# Shaping a nanobody interface with initiation factor IF-1

The target was translation initiation factor IF-1 from Acidobacteriota, a small protein that helps bacterial ribosomes begin translation.

Target sequence: MRRQGRVVALLPRQMYRVELEDLSRVVAHVSDRRKKDFLRLLPGDQVEVELSPLDLTRGRVVAKGNRQQGEGRR

Starting nanobody: QVQLQESGGGLVQAGGSLRLSCVASGRGARPGFTVWFRQAPGKERKFVAAIVGSGTEYAESVKGRFTISRDNAKNTVHLQMNSLKPEDTAVYYCHSLPRGSTESYWGKGTQVTVSS

Co-folded model of the target and the binder:
Amino acid sequence: MRRQGRVVALLPRQMYRVELEDLSRVVAHVSDRRKKDFLRLLPGDQVEVELSPLDLTRGRVVAKGNRQQGEGRR
Amino acid sequence: QVQLQESGGGLVQAGGSLRLSCVASGRGARPGFTVWFRQAPGKERKFVAAIVGSGTEYAESVKGRFTISRDNAKNTVHLQMNSLKPEDTAVYYCHSLPRGSTESYWGKGTQVTVSS
Repeated sequence: MRRQGRVVALLPRQMYRVELEDLSRVVAHVSDRRKKDFLRLLPGDQVEVELSPLDLTRGRVVAKGNRQQGEGRR
Repeated sequence: QVQLQESGGGLVQAGGSLRLSCVASGRGARPGFTVWFRQAPGKERKFVAAIVGSGTEYAESVKGRFTISRDNAKNTVHLQMNSLKPEDTAVYYCHSLPRGSTESYWGKGTQVTVSS
């Protein structure tokens, strides 16, 4: 199940707290190891997250949604 | 601490309907990402349906027969089960990550038995 979410915090080991549209919060990692090394997410970024029915507290980032100029430059 | 309680199970004839409820109670008991699972005796627990925000997903075996929904006013998630079959016989569990929470919770389960 893939849902839109927003990064609300950076966590250790390049993990992210992502808030879903229903205000549920999951801890997500970037699913592609190569993307994990070269992609950095910031608070406020929109993401698409693959959710796990077996562990509702965890997800994986499969896409970055909103790629505006100036965002994430700092 | 949040507690989840399933209800609405029972014995029903094939072709019949049941409506399950998963009620959340306790501090912060506002349903968020919620999943129904089922487990038949001697089998592994299997995914049935999920709801998060406006999104829903169903196991292929229940699509078109089961409907998951949420009633925020009552802190309840429902599973409407129609056209029931003997293979739907199982203990049904809800598993929920309450809104704003970092912990998920399981209910104790409700038995559904579908007779032929």

The site on IF-1 combined nonpolar residues (M1, L51, P53, L54, L56) with a stretch running from D22 to V26 and the basic residues R3 and R17. All structures and binding effects described here were computed, not measured. Numbering runs sequentially along each chain rather than following an antibody scheme. Each trial modified the baseline, the best binder up to that point.

## The loops around target E21 and L56

In trial 1, the binder bearing A50→P and S54→H in CDR2 and S101→R in CDR3 was predicted to engage IF-1 far less tightly than the starting baseline. No reliable pose emerged. Binder S54 had hydrogen-bonded to target E21, while A50 and S101 had grazed target M1 and R25, respectively. Lost hydrogen bonds, backbone strain from proline or repulsion between arginines could each have contributed.

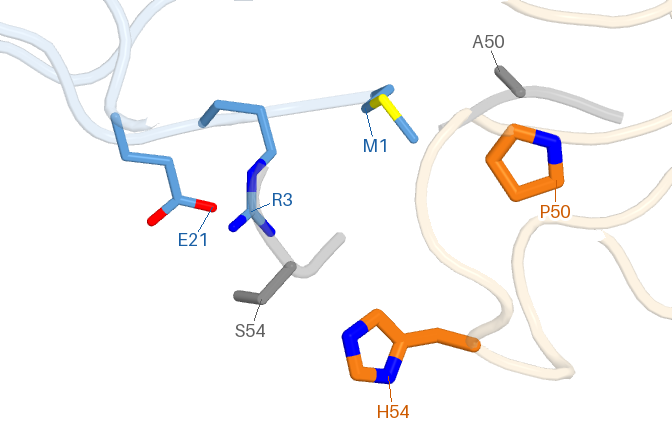
S54→H and A50→P are overlaid on the baseline pose near target M1, R3 and E21, with old side chains gray, new ones orange and target residues blue. These views use one predicted model apiece and draw its polar contacts as dashes; the description keeps to bonds found in a majority of the models.

In trial 2, S96→L and S104→N in CDR3 pushed predicted binding sharply downward. Binder S104 had rested against target L56, which S96 only brushed. The variant could not be placed with confidence, perhaps because larger side chains disturbed the loop.

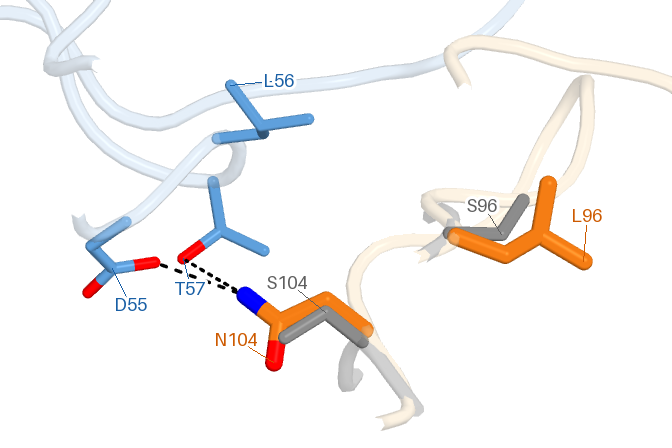
S104→N and S96→L are shown with target D55, L56 and T57.

Trial 3 combined V35→Y, G53→Y and H95→L, one in each CDR, and the predicted result was a large loss in affinity. Binder V35 had contacted target P53 and L56, H95 had also met L56, and G53 had made a backbone hydrogen bond to target D22. No dependable complex was found; the tyrosines may have been too bulky.

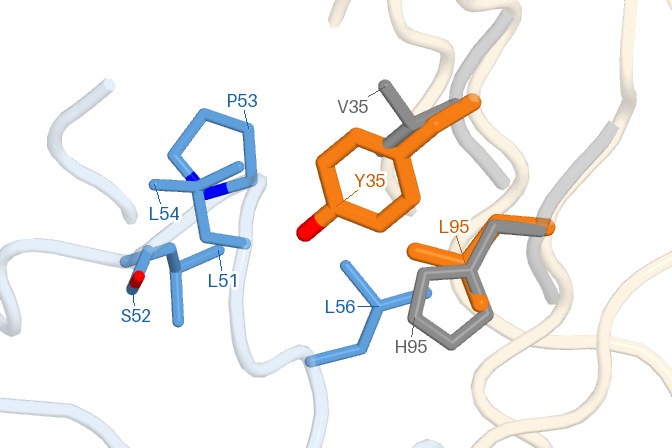
V35→Y and H95→L are overlaid on the baseline pose beside target P53, L54 and L56.

The variant in trial 4, L97→W in CDR3, was expected to bind far more weakly than the baseline. The leucine had fitted against target S24, L56 and T57, whereas tryptophan left the pose unresolved. This suggested too little room for an indole ring.

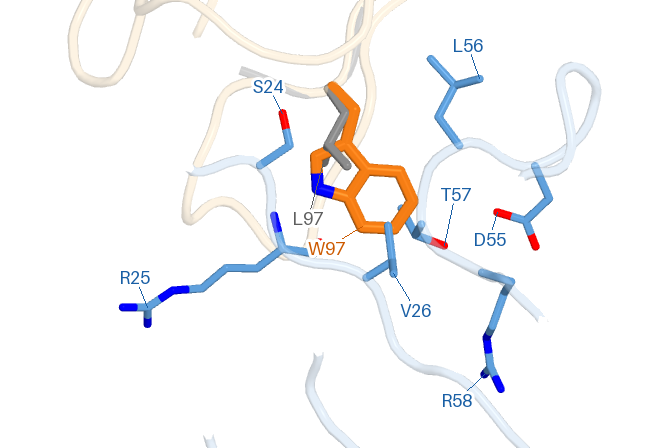
L97→W is overlaid on the baseline pose near target S24, L56 and T57.

## The surface from target R17 to R25

In trial 5, the binder bearing R99→A in CDR3 was predicted to engage the target more tightly than the baseline. Arginine had lain against target L23; alanine only skimmed D22, L23 and S24. The contacts did not explain the gain, although shedding a flexible, positive side chain near an arginine-rich site may have helped. The replacement was kept.

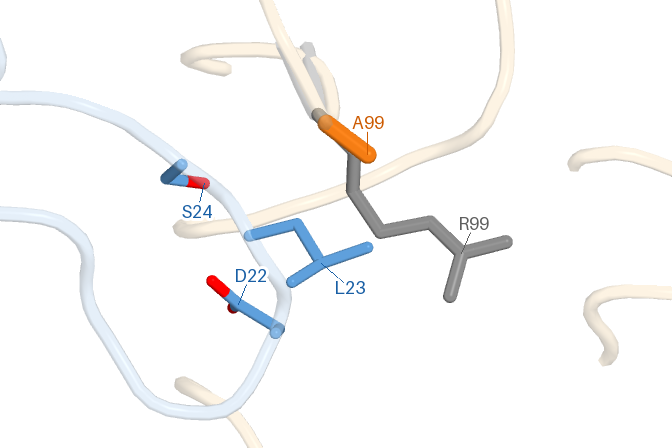
R99→A is shown beside target D22, L23 and S24.

In trial 6, G53→N, S54→Y and E57→H in CDR2 lowered predicted binding. Binder N53 lacked the glycine's hydrogen bond to target D22, Y54 leaned on target E21 without hydrogen-bonding, and H57 still met target M1. Binder F33 also lost its backbone hydrogen bonds to target D22 and S24. New contacts, including those from binder H95 to target P53 and L54, apparently did not compensate.

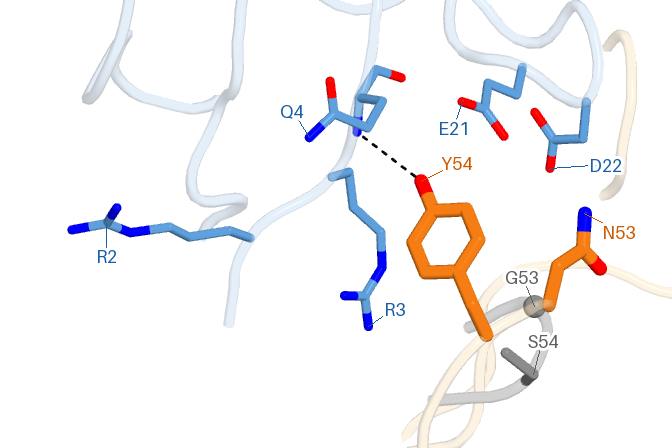
S54→Y and G53→N are shown near target R3, E21 and D22, with the old binder overlaid on the new pose.

For trial 7, G28→N in CDR1 with T102→E in CDR3, the prediction was a gain in affinity. Binder T102 had scarcely reached target R17, R25 and T57, but glutamate lay against both arginines and formed a salt bridge with R17. Position 28 made no lasting contact in either form. Charge pairing was a plausible explanation, though neither replacement was tested alone. Both entered the baseline.

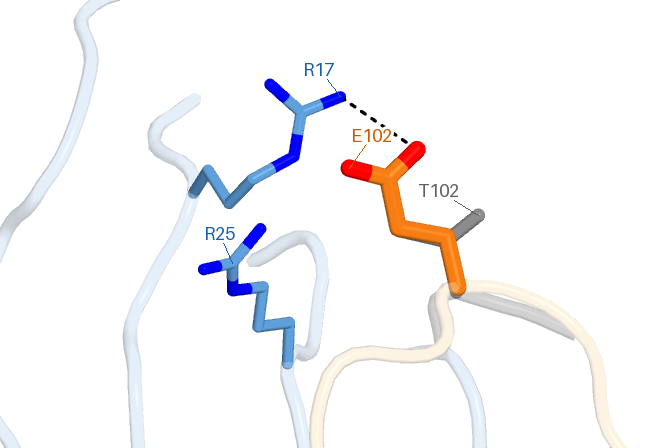
T102→E is shown with target R17 and R25.

## CDR1 and CDR2 against target R3 and the nonpolar patch

The G55→E variant of trial 8, altered in CDR2, was expected to bind more weakly than the baseline. Glycine had brushed target M1 and R3, whereas glutamate found no steady partner. Backbone hydrogen bonds from binder F33 to target S24 and from binder G53 to target D22 disappeared, while CDR3 gained contacts with D22. The interface seemed to have shifted unfavorably.

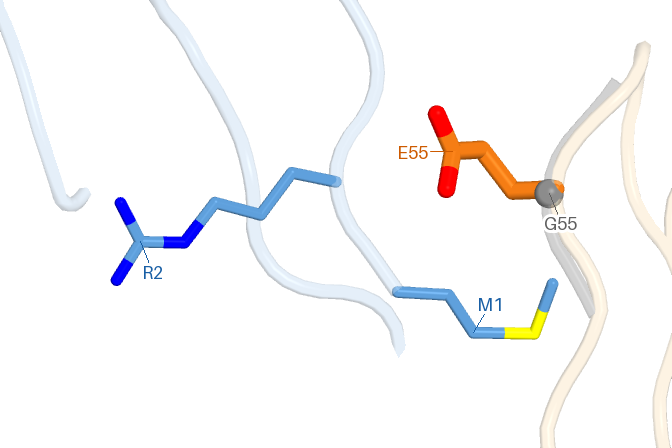
G55→E is shown near target M1 and R2, with the old binder overlaid on the new pose.

In trial 9, the binder bearing G32→T and V35→S in CDR1 was predicted to hold IF-1 far less tightly. Binder G32 had lightly touched target D22 and S24, and V35 had sat against target P53 and L56. No convincing pose remained. A polar serine probably suited that nonpolar surface poorly, although threonine could also have distorted the loop.

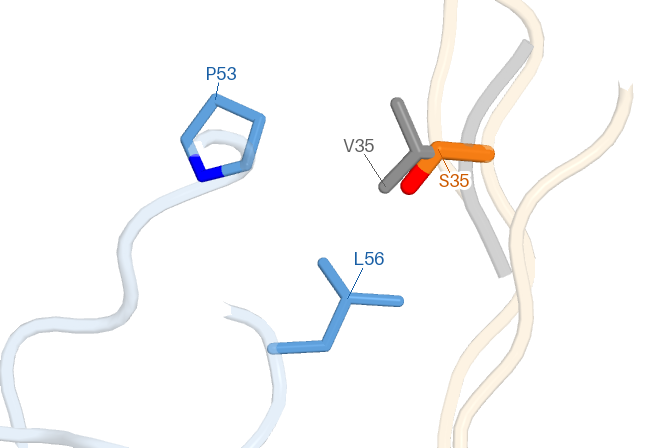
V35→S is overlaid on the baseline pose beside target P53 and L56.

In trial 10, V52→I in CDR2 moved predicted binding downward. Valine had nestled among target M1, R3, L20 and L51. Isoleucine kept R3 and L20 and reached D22, but gave up M1 and L51, suggesting that even one extra carbon altered the fit.

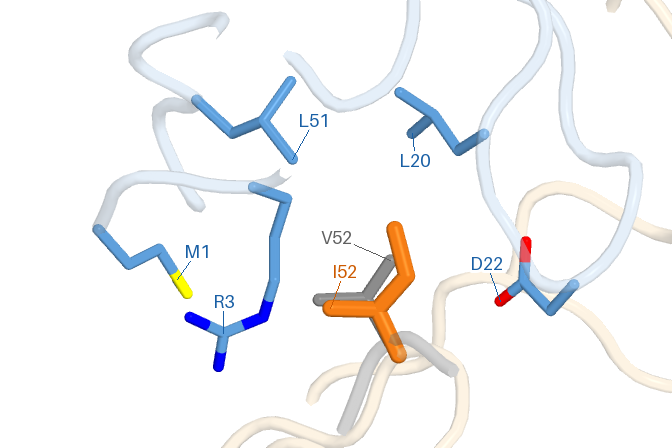
V52→I is shown among target M1, R3, L20, D22 and L51.

Trial 11 introduced G55→R, and the computed result was a loss in affinity. Unlike glycine, the arginine pressed against target R3. This brought like charges together, and their repulsion probably outweighed the added contact.

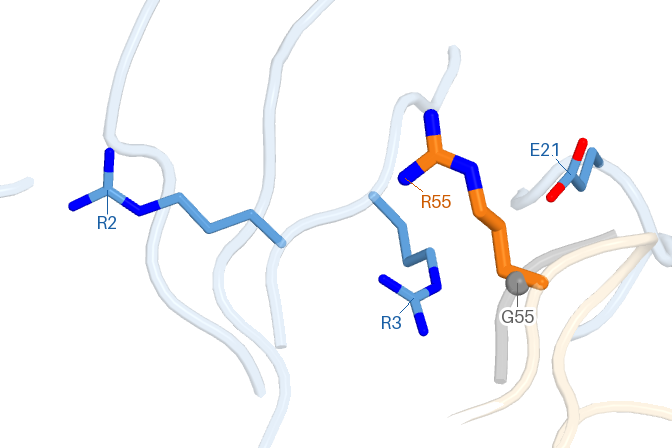
G55→R is shown near target R2, R3 and E21.

The variant in trial 12, combining G55→E with P98→M and S104→T in CDR3, was expected to bind more tightly than the baseline. This time binder E55 lay against the oppositely charged target R3. Binder M98, like the proline, only grazed target S24, and T104 touched target L56 more lightly than serine had. Binder F33 lost its backbone hydrogen bonds but reached target S52, while A99 and G100 engaged target D22. Since G55→E alone had been unfavorable, the gain apparently required at least one CDR3 replacement. All three were carried forward.

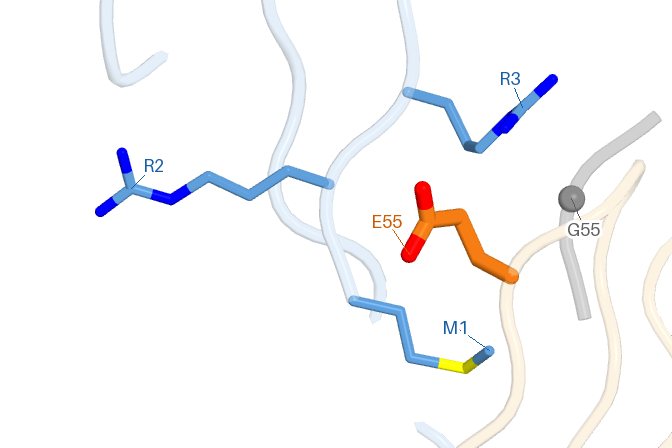
G55→E is shown beside target M1, R2 and R3.

## The arginine pair and the surface around target L51

In trial 13, the binder bearing S54→G and E102→D was predicted to engage IF-1 about as tightly as the baseline, which was retained. Binder position 54 only brushed target R3 in either form. Binder E102 had formed salt bridges with target R17 and R25, whereas the shorter aspartate merely rested against R25. Negative charge nearby may therefore have mattered more than exact pairing.

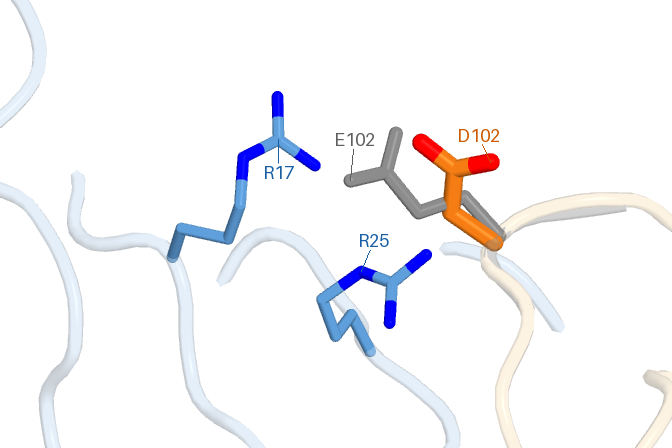
E102→D is shown with target R17 and R25.

In trial 14, F33→A in CDR1 with V52→I drove predicted binding far downward. The phenylalanine had covered target M1, L51, S52 and L56, but alanine hardly reached the surface, and isoleucine also lost target L51. Removing the ring probably left a nonpolar gap, although its effect was not isolated.

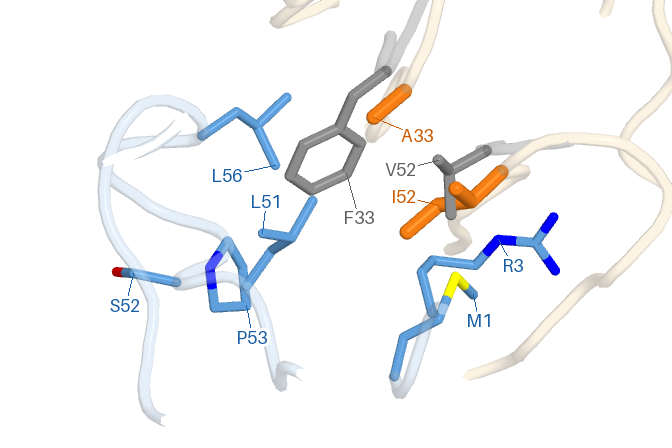
F33→A and V52→I are shown with target M1, R3, L51, S52 and L56.

For V52→L in trial 15, the calculation pointed to a loss in affinity. Leucine preserved the contacts with target M1 and R3 but not L51, again suggesting that the more compact valine fitted well.

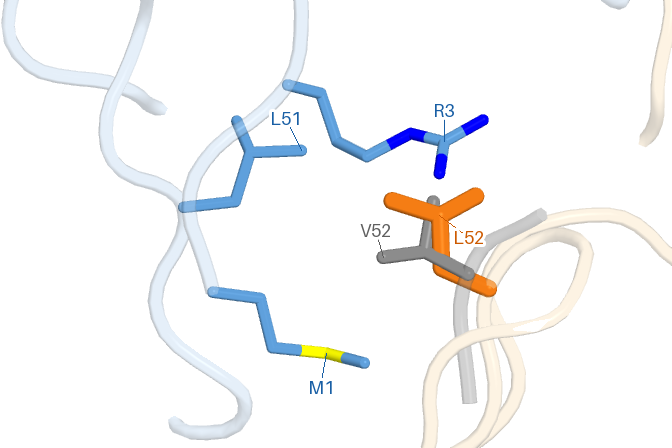
V52→L is shown with target M1, R3 and L51.

The variant in trial 16, with V52→I and S54→G in CDR2 and E103→S in CDR3, was expected to bind about as tightly as the baseline, and was not adopted. Isoleucine again lost target L51, and binder A50 lost target M1. Binder position 54 gave up its faint contact with target R3, while 103 had no steady partner before or after. The contacts did not explain why isoleucine was tolerated here.

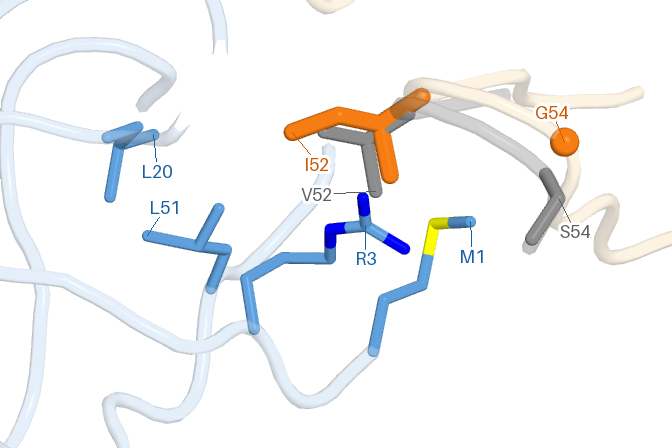
V52→I and S54→G are shown near target M1, R3, L20 and L51.

## The interface as a whole

The best design came from trial 12 and carried G28→N, G55→E, P98→M, R99→A, T102→E and S104→T. It was predicted to bind far better than the starting nanobody, with moderate confidence in the modelled interface.

Final nanobody: QVQLQESGGGLVQAGGSLRLSCVASGRNARPGFTVWFRQAPGKERKFVAAIVGSETEYAESVKGRFTISRDNAKNTVHLQMNSLKPEDTAVYYCHSLMAGSEETYWGKGTQVTVSS

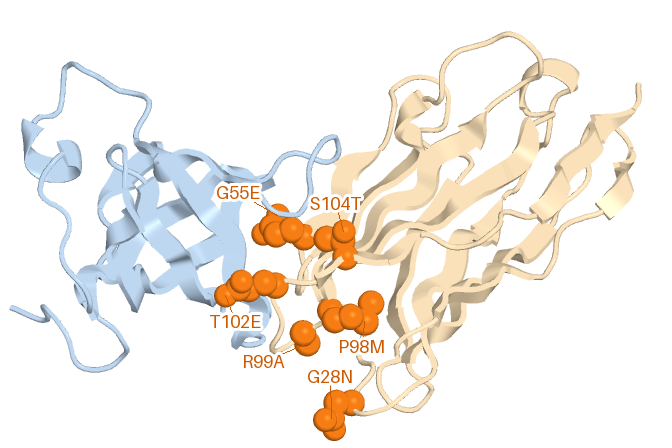
The final complex is shown with the target pale blue, the binder pale orange and side chains that differ from the start as orange spheres.

The predictions favored a closely fitted, largely nonpolar core. Binder F33, V35, F47, H95 and L97 together covered target L51, P53 and L56, while V52 met target M1, R3 and L51. The preferred side chains were an aromatic ring at 33, valines at 35 and 52, and leucine at 97.

Around that core, they favored a small residue at binder position 99 and an acidic one at 102, facing target R17 and R25. Between these, binder G100 and S101 made backbone hydrogen bonds with target D22 and R25. Glutamate at binder position 55 was favored only alongside the replacements at 98 and 104. The predictions argued against positive charge beside target R3, against extra bulk at binder 97 and usually at 52, and, less directly, against stripping nonpolar surface from binder 33 or 35.